Biochemist: A phenylalanine sits on a helix of our target, the twitching motility protein PilT from Eubacteriales, and I want to understand how a nanobody can fit the surface around it.

The target sequence is: MVGIICGQKGKGKTKFLLEQANEAAEKSNGSVVYLDKSSKHMFELNNKIRLINMKEYPIDSYDGVVGFISGLLSGNHDIDNVFFDNFLKVAGVEDDTSKISDFISVLDKVGGSDVKFTVCICLDKSELPDDVLDKITVAC

The starting nanobody is: QLQLVESGGGLVQAGGSMRLSCAASGTSLIDGMGWHRQAPGKQRELVAYIISGEPYYDDSVKGRFTISRDNTKNTVYLQMNSLKVEDTAVYYCAAIHGEGMYLKYWGQGTQVTVSS

Computed backbone of the complex, before any changes:
């Protein structure tokens, strides 16, 4: 299951993501993971949340990101929530927004019914592909 | 094992100043350090942190509190000026440590009491 938080830079997406991550950590019996390109938000996160800084891993392709997430979930079946900040940069799809639909579909397939993904996309709702609009939970 | 020890808390009159210290031991690789506080009956809240020399302050303390870090001692300081009764809380040191995958660690806390 995948939910999207979308909006232009500076419109408050990260604040919503952090609030939802902290709420999930309080309610979850499983593990909560927060994917980002820095460690800075760790001070704003519940101490039960594991933050992964994707910049520190040698991942330079879309397929590499997909492999990393698949490995993460297969290595820990207790993960029930994954929060994904800076999606376009972390997924390496800044130059090709057509890959947004594909990646959302991959996340939904890899997570199945057991893992909820919440993804921040730094685009206005009008810039998103039509086939992901029904997954938008917050438009900033 | 990473351990955090706070010191410097106590009783102070409103308008006064206090400096908190927190020393980290058990590793030399601390990515960031900061402070949270918890007032009676309230949730723990972020006060300030410093990562790579760049400080952050919650709006409630901005302009009154100053965070600094001595990397050679793995020690973070919180200089608290113009203290108010509402600053009364247990102050917790926090540190983040990791290499790509991060966890947050807590100290035991130090009481700060601001009397009117």
């Amino acid at each position: 299951m995948v939910g999207i938080i979308c909006g232009q830079k500076g419109k408050g997406k990260t604040k919503f993501l952090l609030e939802q991550a902290n709420e999930a950590a309080e309610k979850s019996n499983g593990s909560v993971v927060y994917l980002d390109k820095s460690s800075k938000h760790m001070f704003e996160l519940n101490n039960k949340i594991r933050l992964i800084n994707m910049k520190e891993y040698p991942i330079d392709s879309y397929d590499g990101v997909v492999g990393f997430i698949s490995g993460l979930l297969s290595g820990n079946h207790d993960i029930d929530n994954v929060f994904f900040d800076n999606f376009l940069k972390v997924a390496g799809v800044e130059d090709d927004t057509s890959k947004i639909s594909d990646f959302i579909s991959v996340l939904d397939k890899v997570g199945g019914s057991d893992v909820k993904f919440t993804v921040c996309i730094c685009l206005d709702k009008s810039e998103l592909p039509d086939d992901v609009l029904d997954k938008i939970t917050v438009a900033c | 094992q990473l351990q955090l020890v706070e010191s410097g808390g106590g009783l102070v009159q409103a308008g006064g100043s206090m400096r908190l210290s927190c020393a980290a031991s058990g590793t030399s690789l601390i990515d960031g350090m900061g402070w949270h506080r918890q007032a009676p009956g309230k949730q723990r809240e972020l006060v300030a942190y410093i990562i790579s020399g760049e400080p952050y302050y919650d709006d409630s303390v901005k302009g009154r509190f100053t965070i600094s870090r001595d990397n050679t001692k793995n020690t973070v300081y919180l200089q608290m000026n113009s203290l108010k009764v509402e600053d009364t809380a247990v102050y917790y040191c926090a540190a983040i440590h990791g290499e790509g995958m991060y966890l947050k660690y807590w100290g035991q806390g130090t009481q700060v009491t601001v009397s009117s």

Structural biologist: The structures and outcomes here all come from computation, not from experiment. Residues are numbered sequentially along each chain, without an antibody numbering scheme.

Biochemist: Take K104L, in the binder's CDR3. The starting design has no reliable pose, so Lys104 has no contacts to describe. Is the variant predicted to bind worse?

Structural biologist: No, far better, and it becomes the current lead. Leu104 rests against the target's Met42, Phe43 and Asn47. That largely nonpolar patch probably suits leucine better than a charged lysine, which is costly to take out of water.

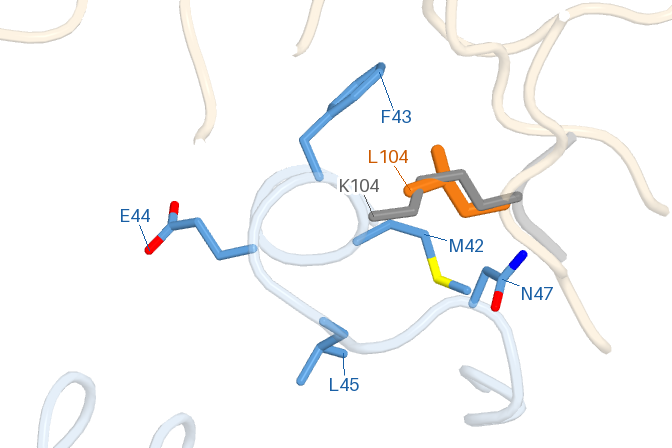
K104L beside target Met42, Phe43 and Asn47, with the old side chain gray, the new one orange and target residues blue. These views use one predicted model apiece and draw its polar contacts as dashes; the text goes by what most predictions agree on, which may be fewer bonds.

Biochemist: The backbone of Gly100, also in CDR3, hydrogen-bonds to target Tyr57. Is G100A predicted to improve on the current lead?

Structural biologist: No, it is a large step backward, so glycine stays. Ala100 keeps that bond, and the contacts don't explain the loss. The loop may need a backbone shape that glycine adopts more easily.

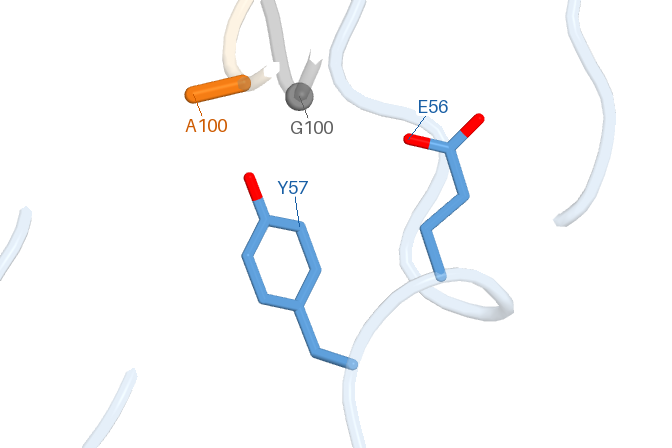
G100A with target Glu56 and Tyr57.

Biochemist: CDR3's Leu103 lies against target Arg50. Does modelled binding get worse or better with L103R?

Structural biologist: Most likely neither, and the current lead keeps leucine. Arg103 still touches target Arg50, bringing two positive charges close. Its long hydrocarbon stem may preserve enough packing to offset any repulsion.

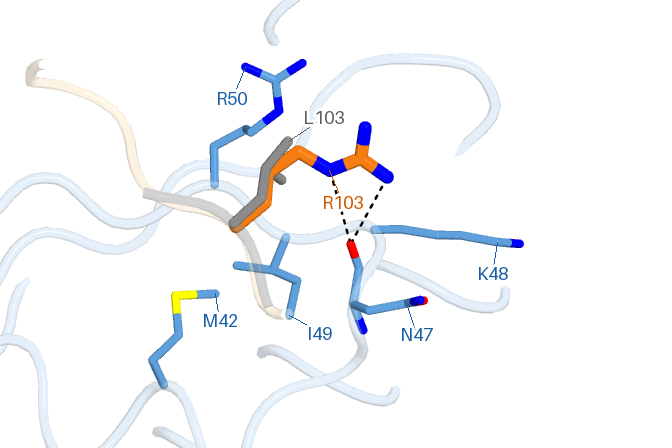
L103R with target Asn47, Lys48, Ile49 and Arg50.

Biochemist: Tyr49 in CDR2 contacts target Phe43. What is the expected binding outcome of Y49L?

Structural biologist: Probably much diminished binding, so tyrosine stays. Leu49 also reaches Phe43, which suggests that nonpolar contact alone is not enough. A broad, flat ring may fit the target's ring better.

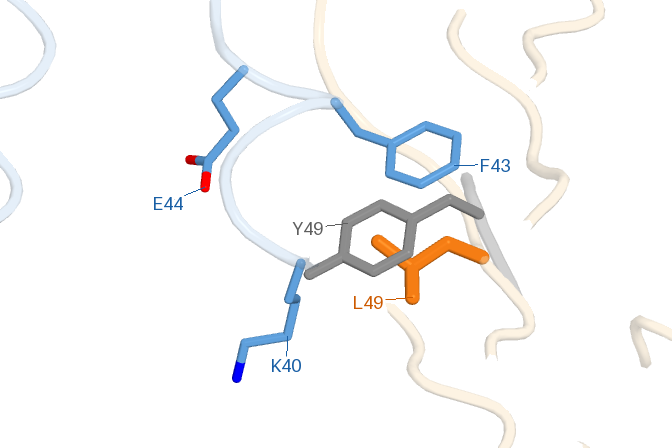
Y49L with target Lys40, Phe43 and Glu44.

Biochemist: Binder Leu104 touches target Met42, Phe43 and Asn47. Is L104I expected to bind worse?

Structural biologist: Yes, far worse, and leucine is retained. Ile104 meets the same residues, but binder Trp106 loses its contact with target Asn47, while binder Tyr102 gains one with Met42. Isoleucine branches closer to the backbone, which may shift how its neighbours sit.

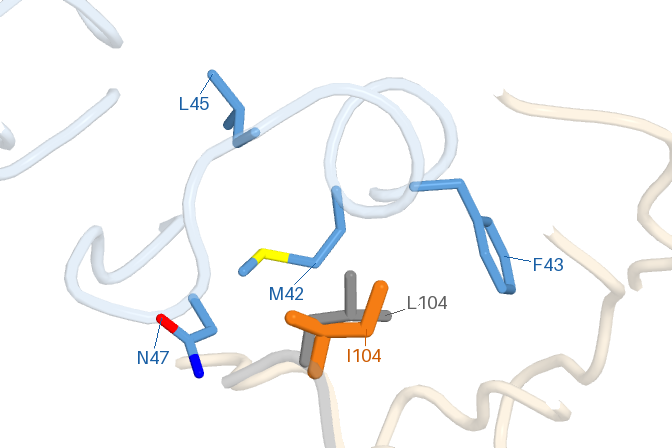
L104I with target Met42, Phe43, Leu45 and Asn47.

Biochemist: Ile96 in CDR3 sits against target Met42 and Phe43. Is I96A a predicted improvement?

Structural biologist: Yes, an improvement, and it joins K104L in the current lead. Ala96 keeps both contacts, and hydrogen bonds appear elsewhere: binder Asp31 to target Ser39, and binder Tyr49 to the backbone of target Lys40. Binder Gly100 trades its bond to Tyr57 for a backbone-to-backbone bond with target Asn53. The smaller side chain probably lets the two surfaces settle together.

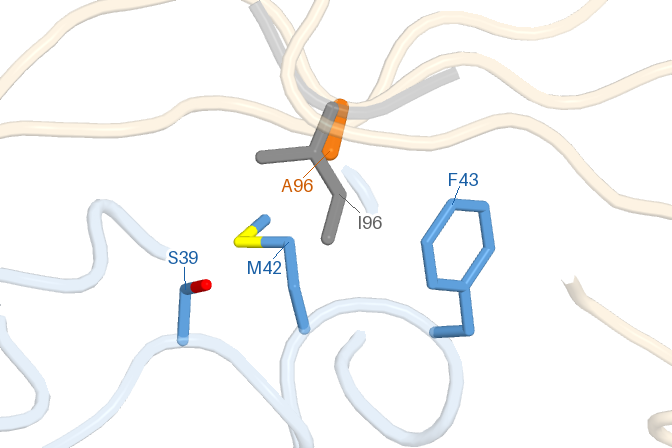
I96A with target Ser39, Met42 and Phe43.

Biochemist: So CDR1's Asp31 now bonds to target Ser39, and binder Ala96 touches Met42 and Phe43. Does predicted binding get worse or better with D31G+A96P?

Structural biologist: Much worse, most likely, so neither is kept. Pro96 retains its contacts, but Gly31 only grazes target Ser39 and Phe43. Binder Tyr49 loses its bond to Lys40, and Gly100 returns to target Tyr57, giving up Asn53 and Glu56. Proline may distort CDR3, or glycine may loosen CDR1; the effects can't be separated.

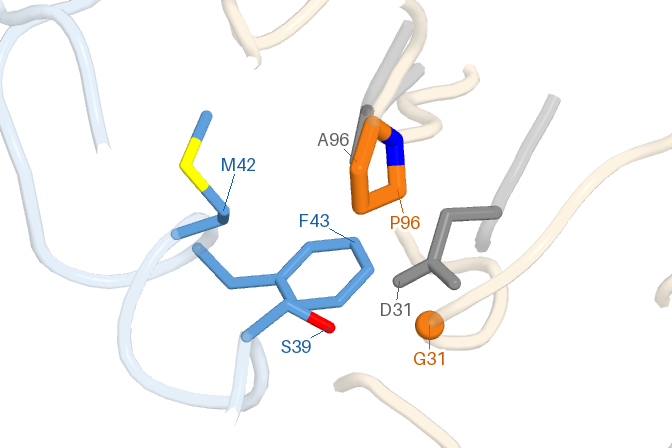
D31G+A96P with target Ser39, Met42 and Phe43.

Biochemist: D31Q+A95Y changes that same partner of target Ser39, along with CDR3's Ala95, which hardly reaches target Phe43. What is the expected outcome?

Structural biologist: Probably much weaker binding, and the current lead stands. Gln31 has no consistent target contact, and Tyr95 still only brushes Phe43. The lost hydrogen bond could matter, or tyrosine could crowd the base of the loop.

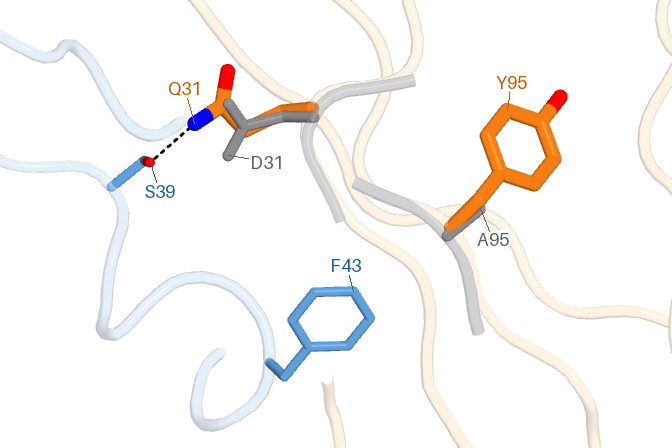
D31Q+A95Y with target Ser39 and Phe43.

Biochemist: Met33 in CDR1 makes only glancing contact with target Phe43. Is M33V predicted to bind worse?

Structural biologist: Yes, far worse, so methionine stays. Val33 makes similarly faint contact, which leaves the result unexplained. Methionine may support the binder's loops from within.

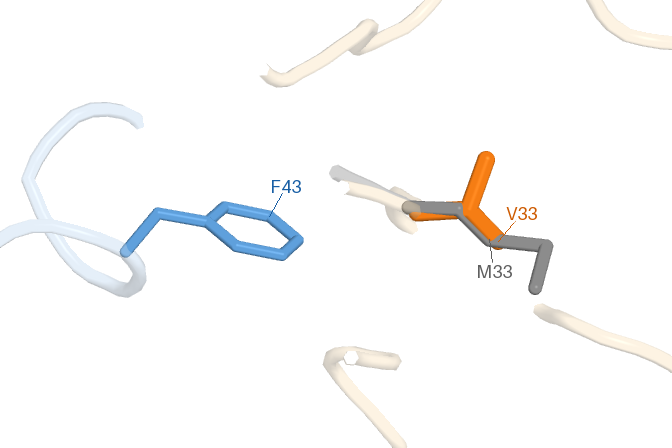
M33V with target Phe43.

Biochemist: CDR2's Tyr56 has no lasting contact with the target. Is Y56D computed to improve on the current lead?

Structural biologist: No, it is roughly equal and isn't carried forward. Asp56 finds no regular partner either, although binder Leu46 picks up contact with target Phe43. Position 56 probably lies far enough outside the interface to accept a charge.

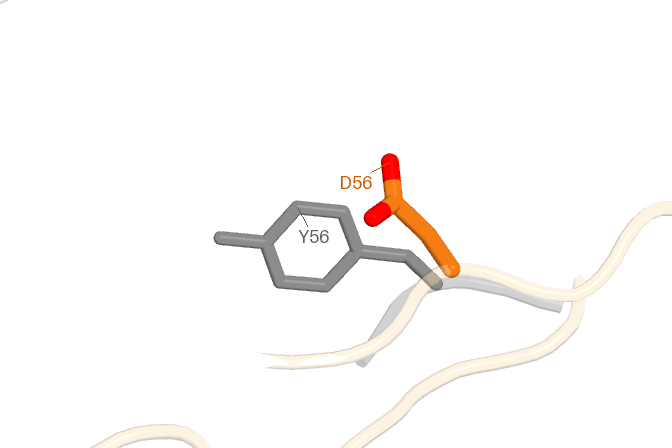
Y56D, with no target residue near enough to be drawn.

Biochemist: Back to binder Ala96, against target Met42 and Phe43. Does modelled binding get worse or better with A96W?

Structural biologist: Far worse, most likely, and alanine stays. The variant can't be placed reliably on the target, so its contacts are unknown. Since alanine also outranks isoleucine, I infer that there is too little room for tryptophan.

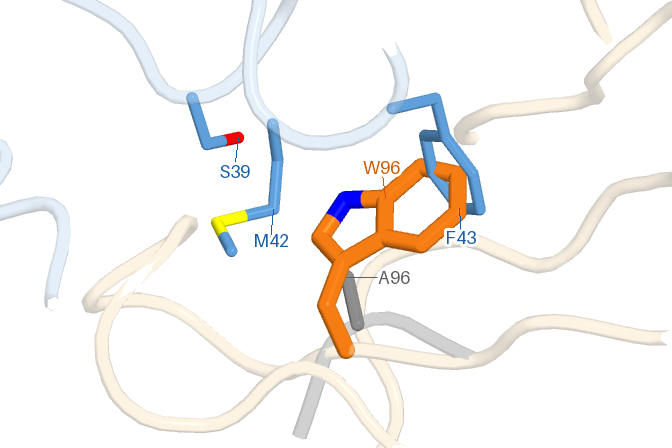
A96W laid onto the earlier design's pose, with target Ser39, Met42 and Phe43.

Biochemist: In the current lead, Leu103 only skims target Met42 and the stretch from Asn47 to Arg50. What is expected of L103F?

Structural biologist: Probably greatly diminished binding, so it is dropped. Phe103 does lie against target Arg50, so firmer contact need not mean a better design. Flexible arginine is tolerated in the earlier lead, which suggests that the rigid ring may be the difficulty.

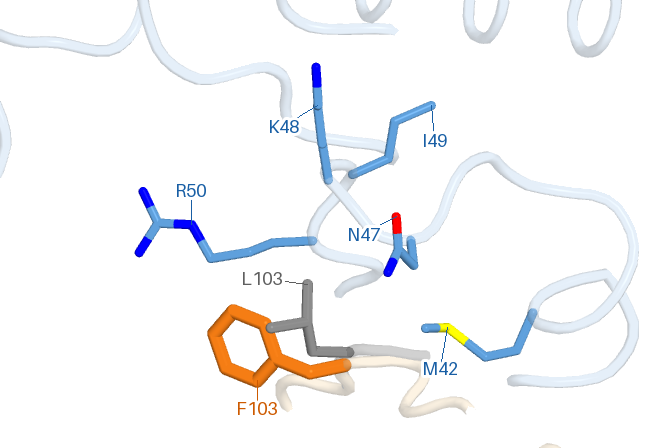
L103F with target Met42, Asn47 and Arg50.

Biochemist: CDR3's Tyr102 touches target Ser39, Met42, Leu51 and Glu56, with a backbone-to-backbone hydrogen bond to Leu51 and another hydrogen bond to Glu56. Binder Leu104 meets Met42, Phe43 and Asn47. Is Y102D+L104W predicted to bind worse?

Structural biologist: Yes, far worse, and both are set aside. No dependable pose emerges. Aspartate would remove the ring and put a negative charge near target Glu56, while tryptophan may overfill leucine's space. Either or both could be responsible.

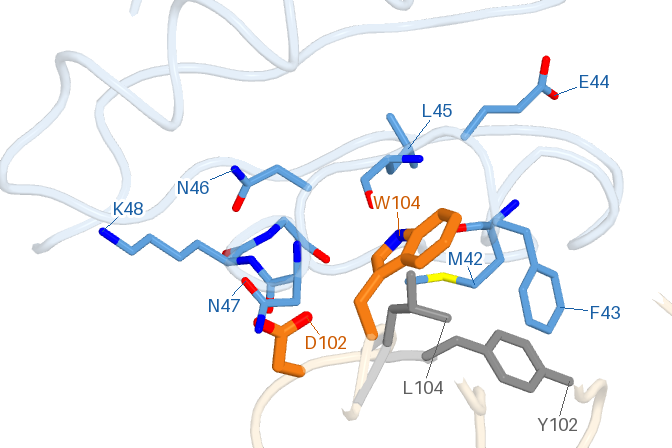
Y102D+L104W laid onto the earlier design's pose, with target Met42, Phe43 and Asn47.

Biochemist: Gly34 in CDR1 just brushes target Phe43. Is G34S a predicted improvement?

Structural biologist: No, a large step backward, so glycine remains. Ser34 presses more closely on Phe43. It may take up room the ring needs, or bury a hydroxyl without a partner.

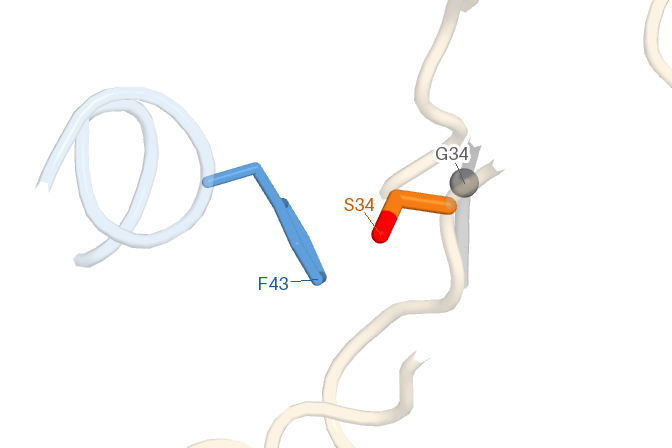
G34S with target Phe43.

Biochemist: Binder Asp31 hydrogen-bonds to target Ser39, while CDR3's His97 has no consistent target contact. Does predicted binding get worse or better with D31L+H97V?

Structural biologist: Better, most likely, and both enter the current lead. Leu31 only grazes Ser39, and Val97 has no regular target partner. Binder Tyr102 also loses its packing against target Leu51, and Leu104 its packing against Met42, so the contacts don't account for the gain. The pair may stabilize the binder's loops, but neither mutation can be credited alone.

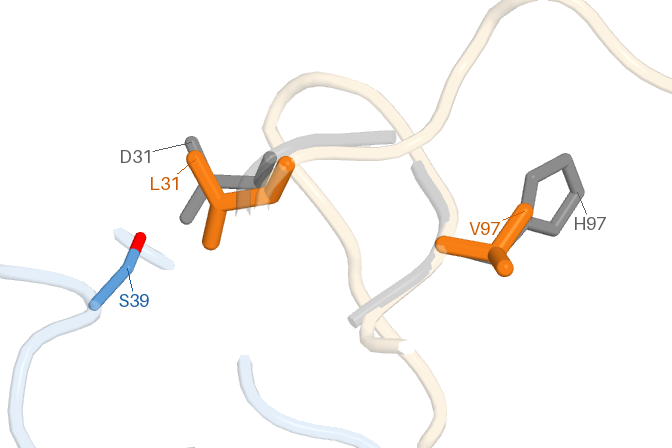
D31L+H97V with target Ser39.

Biochemist: Binder Tyr49 bonds to the backbone of target Lys40 and lies against Phe43, which CDR3's Ala94 also touches. What is the expected outcome of Y49R+A94G?

Structural biologist: Probably diminished binding, so the current lead is unchanged. Arg49 still meets Phe43 but lacks the hydrogen bond, and Gly94 scarcely reaches the ring. Binder His36 also loses its packing against Phe43, and Ala96 against Met42. Together the mutations seem to loosen the enclosure around those target residues.

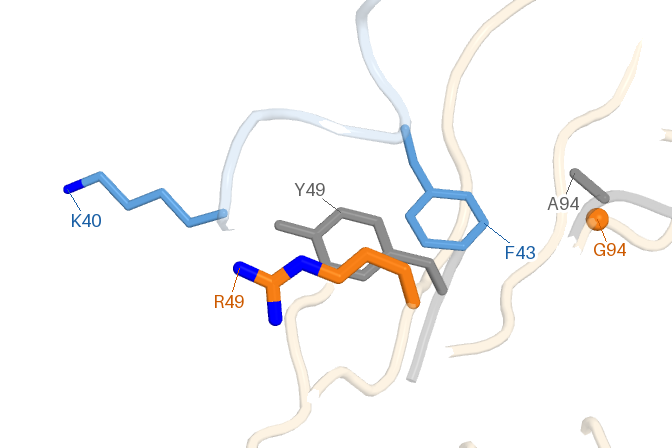
Y49R+A94G with target Lys40 and Phe43.

Biochemist: Which design comes out best overall?

Structural biologist: The one carrying D31L+I96A+H97V+K104L. It is predicted to bind far better than the start, with a confidently modelled interface.

Its sequence is: QLQLVESGGGLVQAGGSMRLSCAASGTSLILGMGWHRQAPGKQRELVAYIISGEPYYDDSVKGRFTISRDNTKNTVYLQMNSLKVEDTAVYYCAAAVGEGMYLLYWGQGTQVTVSS

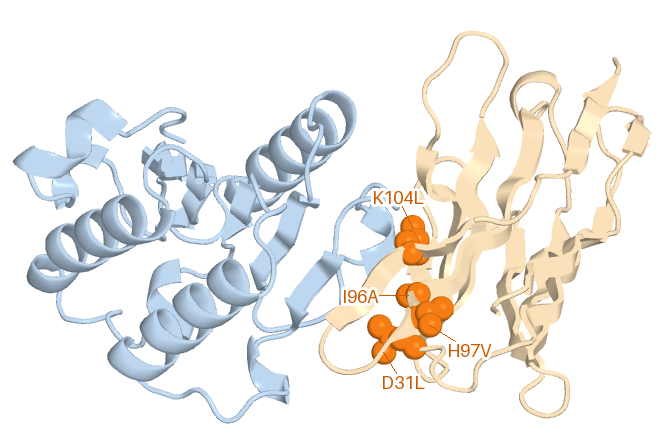
The whole final complex, with the target pale blue, the binder pale orange and side chains that differ from the start as orange spheres.

Biochemist: What does this target want from a binder?

Structural biologist: The predictions favor a close-fitting, mostly nonpolar pocket around target Phe43. Binder His36, Tyr49, Ile51, Ala94, Ala96 and Leu104 line it, and His36 and Tyr49 add hydrogen bonds to the target's backbone. Shape appears to matter as much as greasiness: leucine is preferred to isoleucine or lysine at 104, tyrosine to leucine at 49, and small alanine to larger residues at 96.

They also favor a CDR3 that runs along the neighbouring target strand. Binder Gly100 and Tyr102 pair backbone to backbone with target Asn53 and Leu51, and both bond to Glu56. Binder Met101 covers target Arg50 and Ile52, while Leu104 and framework Trp106 rest against Asn47.

Leucine at binder position 31 and valine at 97 are favored as a pair, and there is room for aspartate at 56 or arginine at 103. The predictions argue against enlarging Gly34 or Gly100, swapping Met33 for valine, or putting a bulky ring at 96 or 103, even where the change appears to keep or add contact.